Scientist: The target is a LysM domain-containing protein from Oscillospiraceae, possibly just one domain of it.

Target sequence: MEMVTYTVRPGNTLYAIAQFFGTTVKKIAEANGLSCPYTIYPGQQLVLPIDQIKSPRYYVVRPGDTIVSIADRYGLELENILALNNLEDPNIIYPGQILRLTK

Starting minibinder: SAEEERELLKILRPLMREADRTYNKYLESGDEKDEKEVERIKAKMKRIARERGYNFDDLLPFLI

Colleague: The structures and binding effects here are all computed, not measured, and may be mistaken.

Scientist: What does the first step, Y23E in the binder's first helix, do?

Colleague: The modelled interface improves. Glutamate lies against target Y15 and V25, as tyrosine did, and binder L27 now reaches V25 too. A slimmer side chain may let the helix settle more comfortably there. Y23E is carried forward.

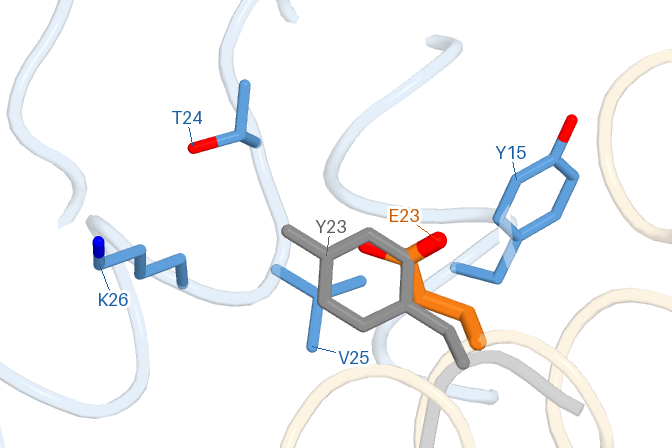
Y23E beside target Y15, T24, V25 and K26, with the old side chain gray, the new one orange and target residues blue. These views use one predicted model apiece and draw its polar contacts as dashes; only those that persist from model to model count as bonds in the text.

Scientist: And K42L, in the second helix?

Colleague: Computed binding goes down, so lysine stays. Both side chains only graze target Y15 and Q19, which explains little. In the starting design, though, the lysine hydrogen-bonds to Q19, so this spot may suit a polar tip, which leucine lacks.

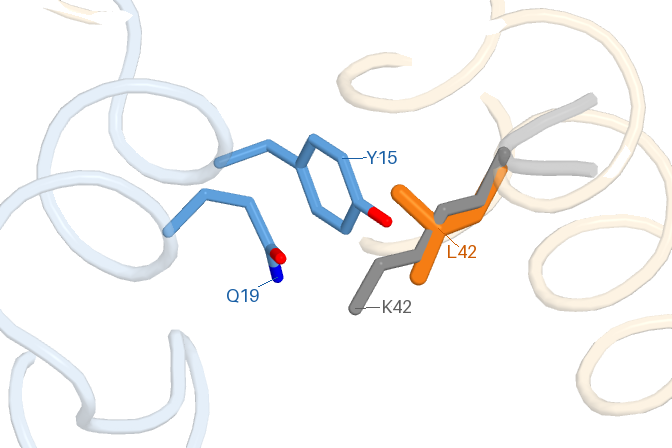
K42L with target Y15 and Q19.

Scientist: What about L63E, in the third helix?

Colleague: The modelled interaction gets much weaker, and the edit is dropped. Leucine brushes target A16, while glutamate makes no lasting contact. That small loss hardly accounts for the effect. Perhaps a charge here disturbs how the binder's tail sits.

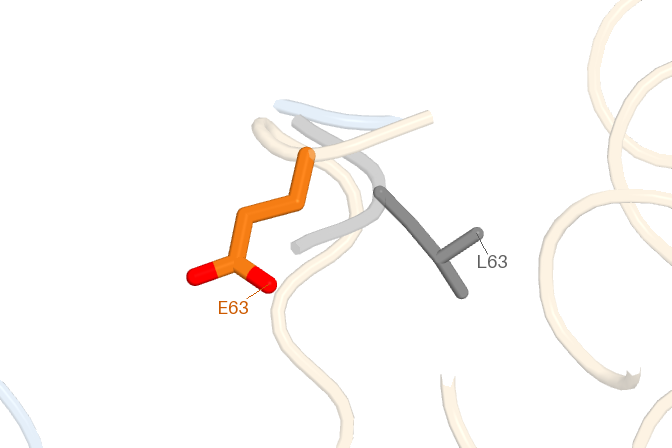
L63E, with the old binder laid onto the new pose and no target residue near enough to draw.

Scientist: Back in the first helix, how does M16W fare?

Colleague: It is expected to hurt badly. Methionine rests against target Y15 and A16, but with tryptophan the binder has no reliable predicted placement. A broad, rigid ring probably cannot fit where the flexible chain does. Methionine remains.

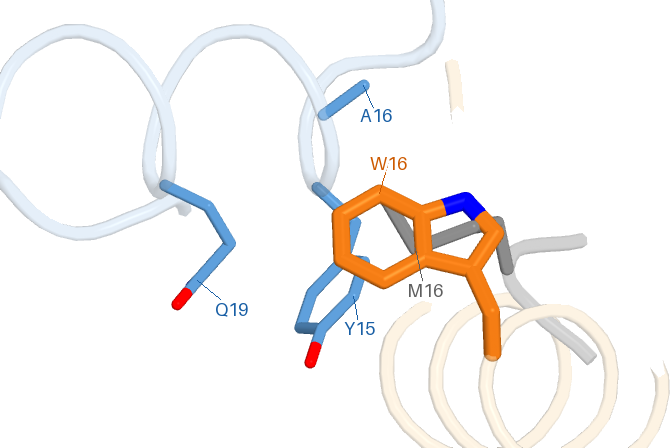
M16W with target Y15, A16 and Q19.

Scientist: What happens with L63M?

Colleague: Computed binding goes up. In place of leucine's light touch on target A16, residue 63 makes a backbone hydrogen bond to target N12. Its binder neighbour I64 also gains packing against target Y6, A16 and I98. Since the bond uses the backbone, methionine probably helps indirectly, staying nonpolar while letting the tail settle. The running best now carries Y23E and L63M.

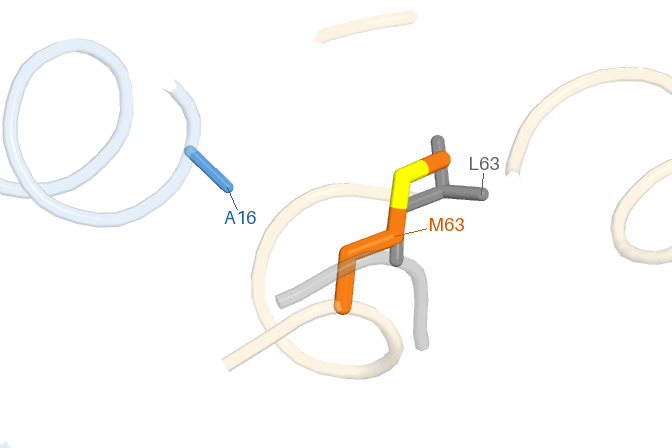
L63M with target A16.

Scientist: How do E28W in the first helix and D58G in the third do together?

Colleague: The modelled interface deteriorates sharply, and neither is kept. Binder E28 lies against target C36 and Y38 and hydrogen-bonds to that tyrosine. Binder D58 forms a salt bridge with target R57 and a backbone hydrogen bond to target Y58. After the edits, the pose is too uncertain to read. Both acidic groups are gone, and glycine may loosen the helix, but the blame cannot be divided.

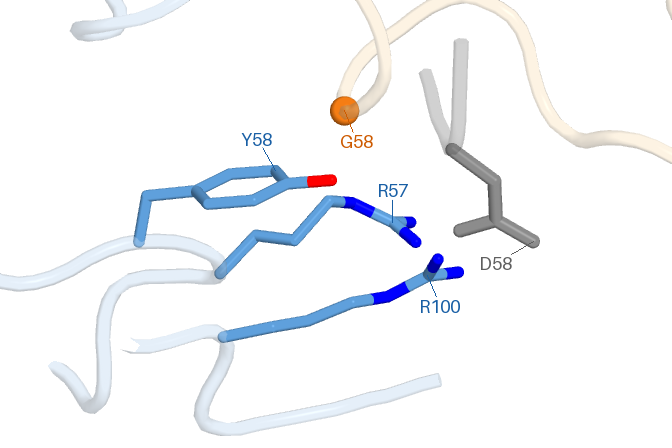
D58G with target R57, Y58 and R100.

Scientist: What does N24I do in the first helix?

Colleague: The score is essentially unchanged, so asparagine stays. Isoleucine leans on target Y38 just as asparagine does, while binder E28 loses its hydrogen bond to that residue. A greasier contact with the ring may offset the lost bond.

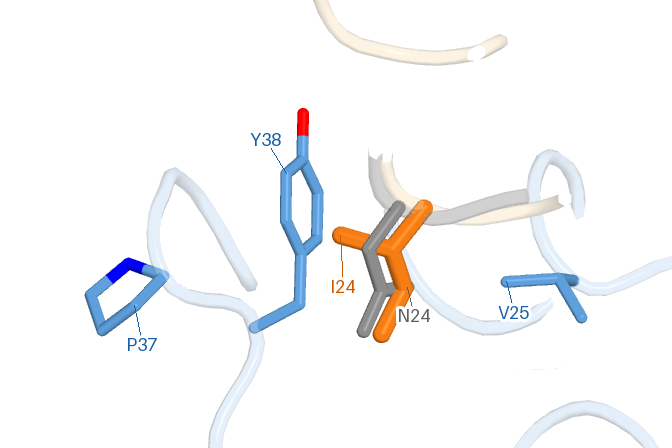
N24I with target V25, P37 and Y38.

Scientist: And K10A, earlier in that helix?

Colleague: Computed binding holds level. Neither lysine nor alanine has a persistent contact with the target, so there is little at the interface to gain or lose. The running best keeps its lysine.

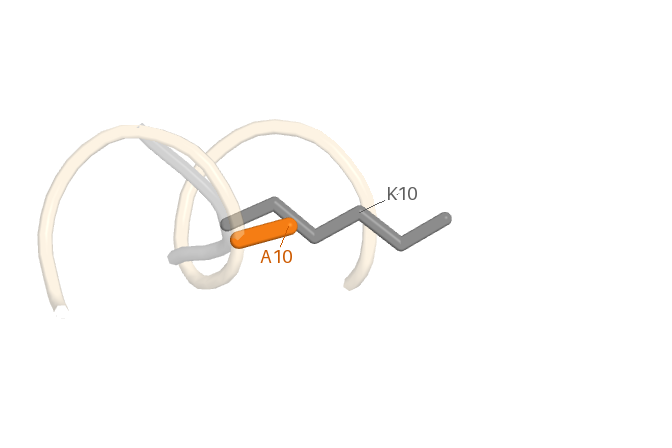
K10A, with no target residue near enough to draw.

Scientist: What comes of L27Y, also in the first helix?

Colleague: It is far inferior by the score and is discarded. Tyrosine meets the same target residues as leucine, V25, K26 and Y38, and binder N24 gains a hydrogen bond to the backbone of target Y38. However, binder E28 loses both its packing and its hydrogen bond with that tyrosine, and binder I64 leaves target I98. The larger ring seems to fit only by shifting other parts of the binder.

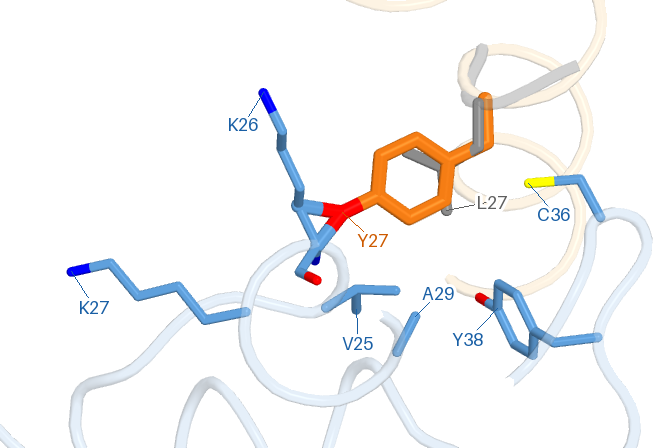
L27Y with target V25, K26, K27, A29, C36 and Y38.

Scientist: How about L27M together with E28K?

Colleague: The modelled interaction gets weaker, so both are set aside. Methionine preserves leucine's contacts with target V25, K26 and Y38. Lysine only skims target C36, giving up glutamate's packing and hydrogen bond with target Y38, and binder I64 loses target Y6. That makes the charge reversal the likelier cause, though neither edit is tested alone.

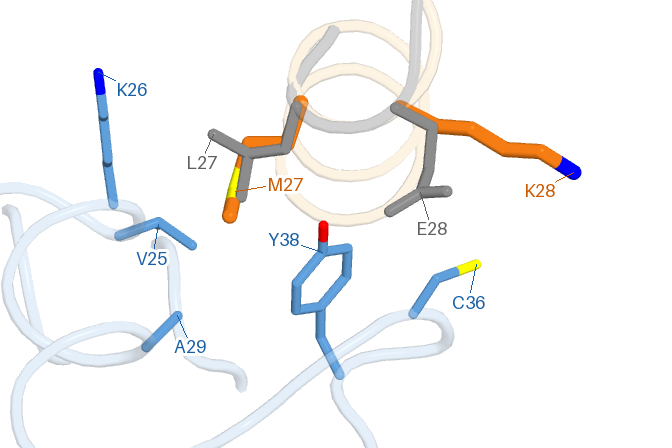
L27M and E28K with target V25, K26, A29, C36 and Y38.

Scientist: What is the effect of V38A in the binder's second helix?

Colleague: It is expected to hurt. Valine presses against target Y15, which alanine can scarcely reach. Its branched side chain apparently supplies nonpolar cover for the ring that a lone methyl group cannot. Valine is retained.

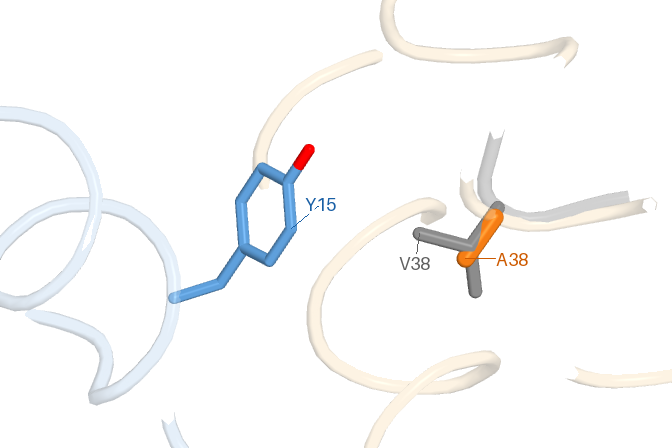
V38A with target Y15.

Scientist: And E23F with L60F, in the first and third helices?

Colleague: Computed binding drops steeply, and no trustworthy pose emerges. In the running best, E23 sits against target Y15 and V25, and L60 against target Q19 and F20. Rings at these positions may crowd the interface, which would fit the earlier gain from replacing binder Y23. Either edit could be responsible, and neither goes forward.

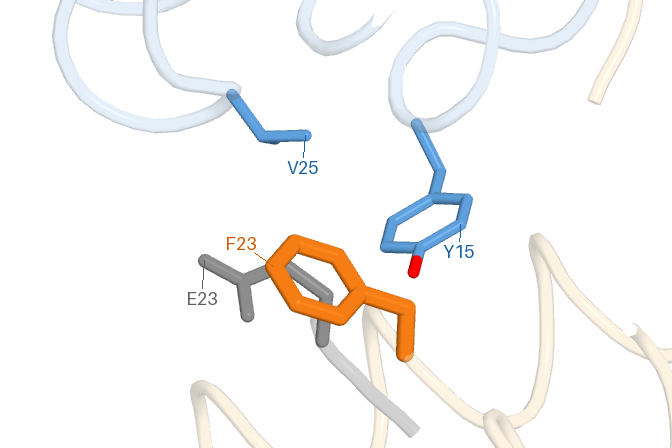
E23F with target Y15 and V25.

Scientist: What about A2S, at the binder's N-terminus, with P61K in the third helix?

Colleague: The pair is superior by the score, and both join the running best. The contacts don't explain why. Residue 2 stays clear of the target either way, and lysine only brushes target F20, whereas proline nestles against target F20, Y58 and I98. Removing a proline might relax the helix, but neither edit can be credited separately.

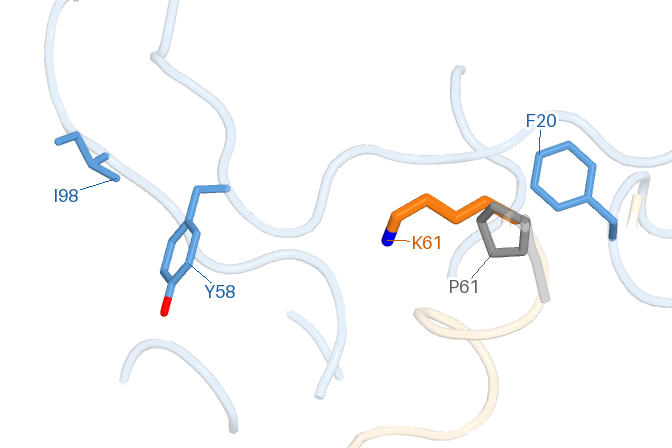
P61K with target F20, Y58 and I98.

Scientist: How does L27I compare?

Colleague: The modelled interface is about as good as before, and leucine stays. Isoleucine covers the same target residues, V25, K26 and Y38. Given the tyrosine result, moderate size seems to matter more here than where the side chain branches.

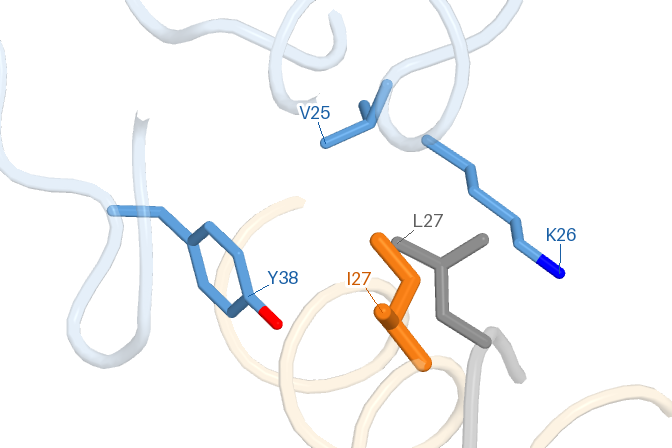
L27I with target V25, K26 and Y38.

Scientist: And E23M?

Colleague: Computed binding barely moves, so glutamate is kept. Methionine also lies along target Y15 and V25, and binder K61 picks up target I98 with no net benefit. This suggests that the negative charge is dispensable at position 23, and that a slender, flexible chain is what counts.

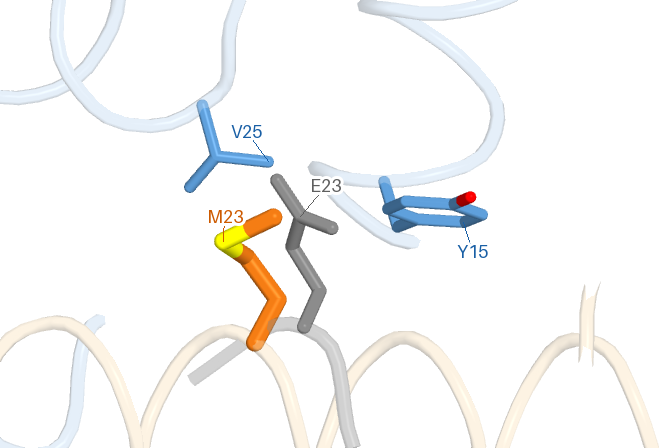
E23M with target Y15 and V25.

Scientist: What happens when D20T is combined with N24I in the first helix?

Colleague: The modelled interaction becomes far weaker. Binder D20 packs against target T13 and Y15 and hydrogen-bonds to the backbone of target L14 and Y15. Threonine retains only the bond to Y15. Isoleucine still touches target Y38, but binder E23 loses target Y15, and binder L27 loses target V25.

N24I alone made little difference on an earlier running best, so D20T is the probable cause. Aspartate's carboxylate can accept hydrogen bonds from neighbouring backbone NH groups where a helix begins, a job that threonine's hydroxyl seems to do only partly. Neither edit is kept.

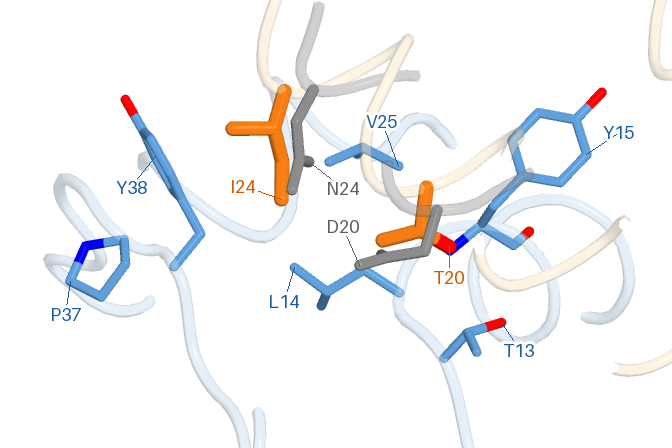
D20T and N24I with target T13, L14, Y15, V25, P37 and Y38.

Scientist: Which design is best overall?

Colleague: The one carrying A2S, Y23E, P61K and L63M. It is far superior to the start by the score, and its interface is predicted with confidence.

Final sequence: SSEEERELLKILRPLMREADRTENKYLESGDEKDEKEVERIKAKMKRIARERGYNFDDLLKFMI

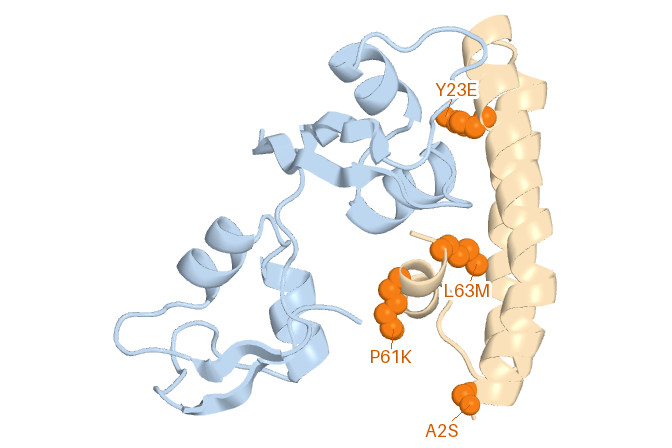
The final complex, with the target pale blue, the binder pale orange and side chains that differ from the start as orange spheres.

Scientist: So what does this target want from a binder?

Colleague: The predictions favor close packing around target Y15, supplied by binder M16, A19, D20, E23 and V38. They favor aspartate at binder position 20 to grip the target backbone, flexible chains at 16 and 23, and valine over alanine at 38. Nearby, lysine at 42 offers a hydrogen bond to target Q19.

Along target V25, K26 and Y38, they favor leucine or isoleucine at binder position 27. Position 24 accepts asparagine or isoleucine, and glutamate at 28 hydrogen-bonds to the target tyrosine, though its value is never tested alone.

At the tail, the favored design places binder L60 against target Q19 and F20, M63 at target N12, and I64 against target Y6, A16, I17 and F20.

The predictions argue against tryptophan at binder position 16, tyrosine at 23 or 27, leucine at 42, glutamate at 63 and probably threonine at 20. Paired edits also cast doubt, less firmly, on tryptophan or lysine at 28, glycine at 58 and phenylalanine at 23 or 60. Overall, they favor modest side chains that fit around the target's own aromatic rings while leaving the hydrogen bonds to its backbone intact.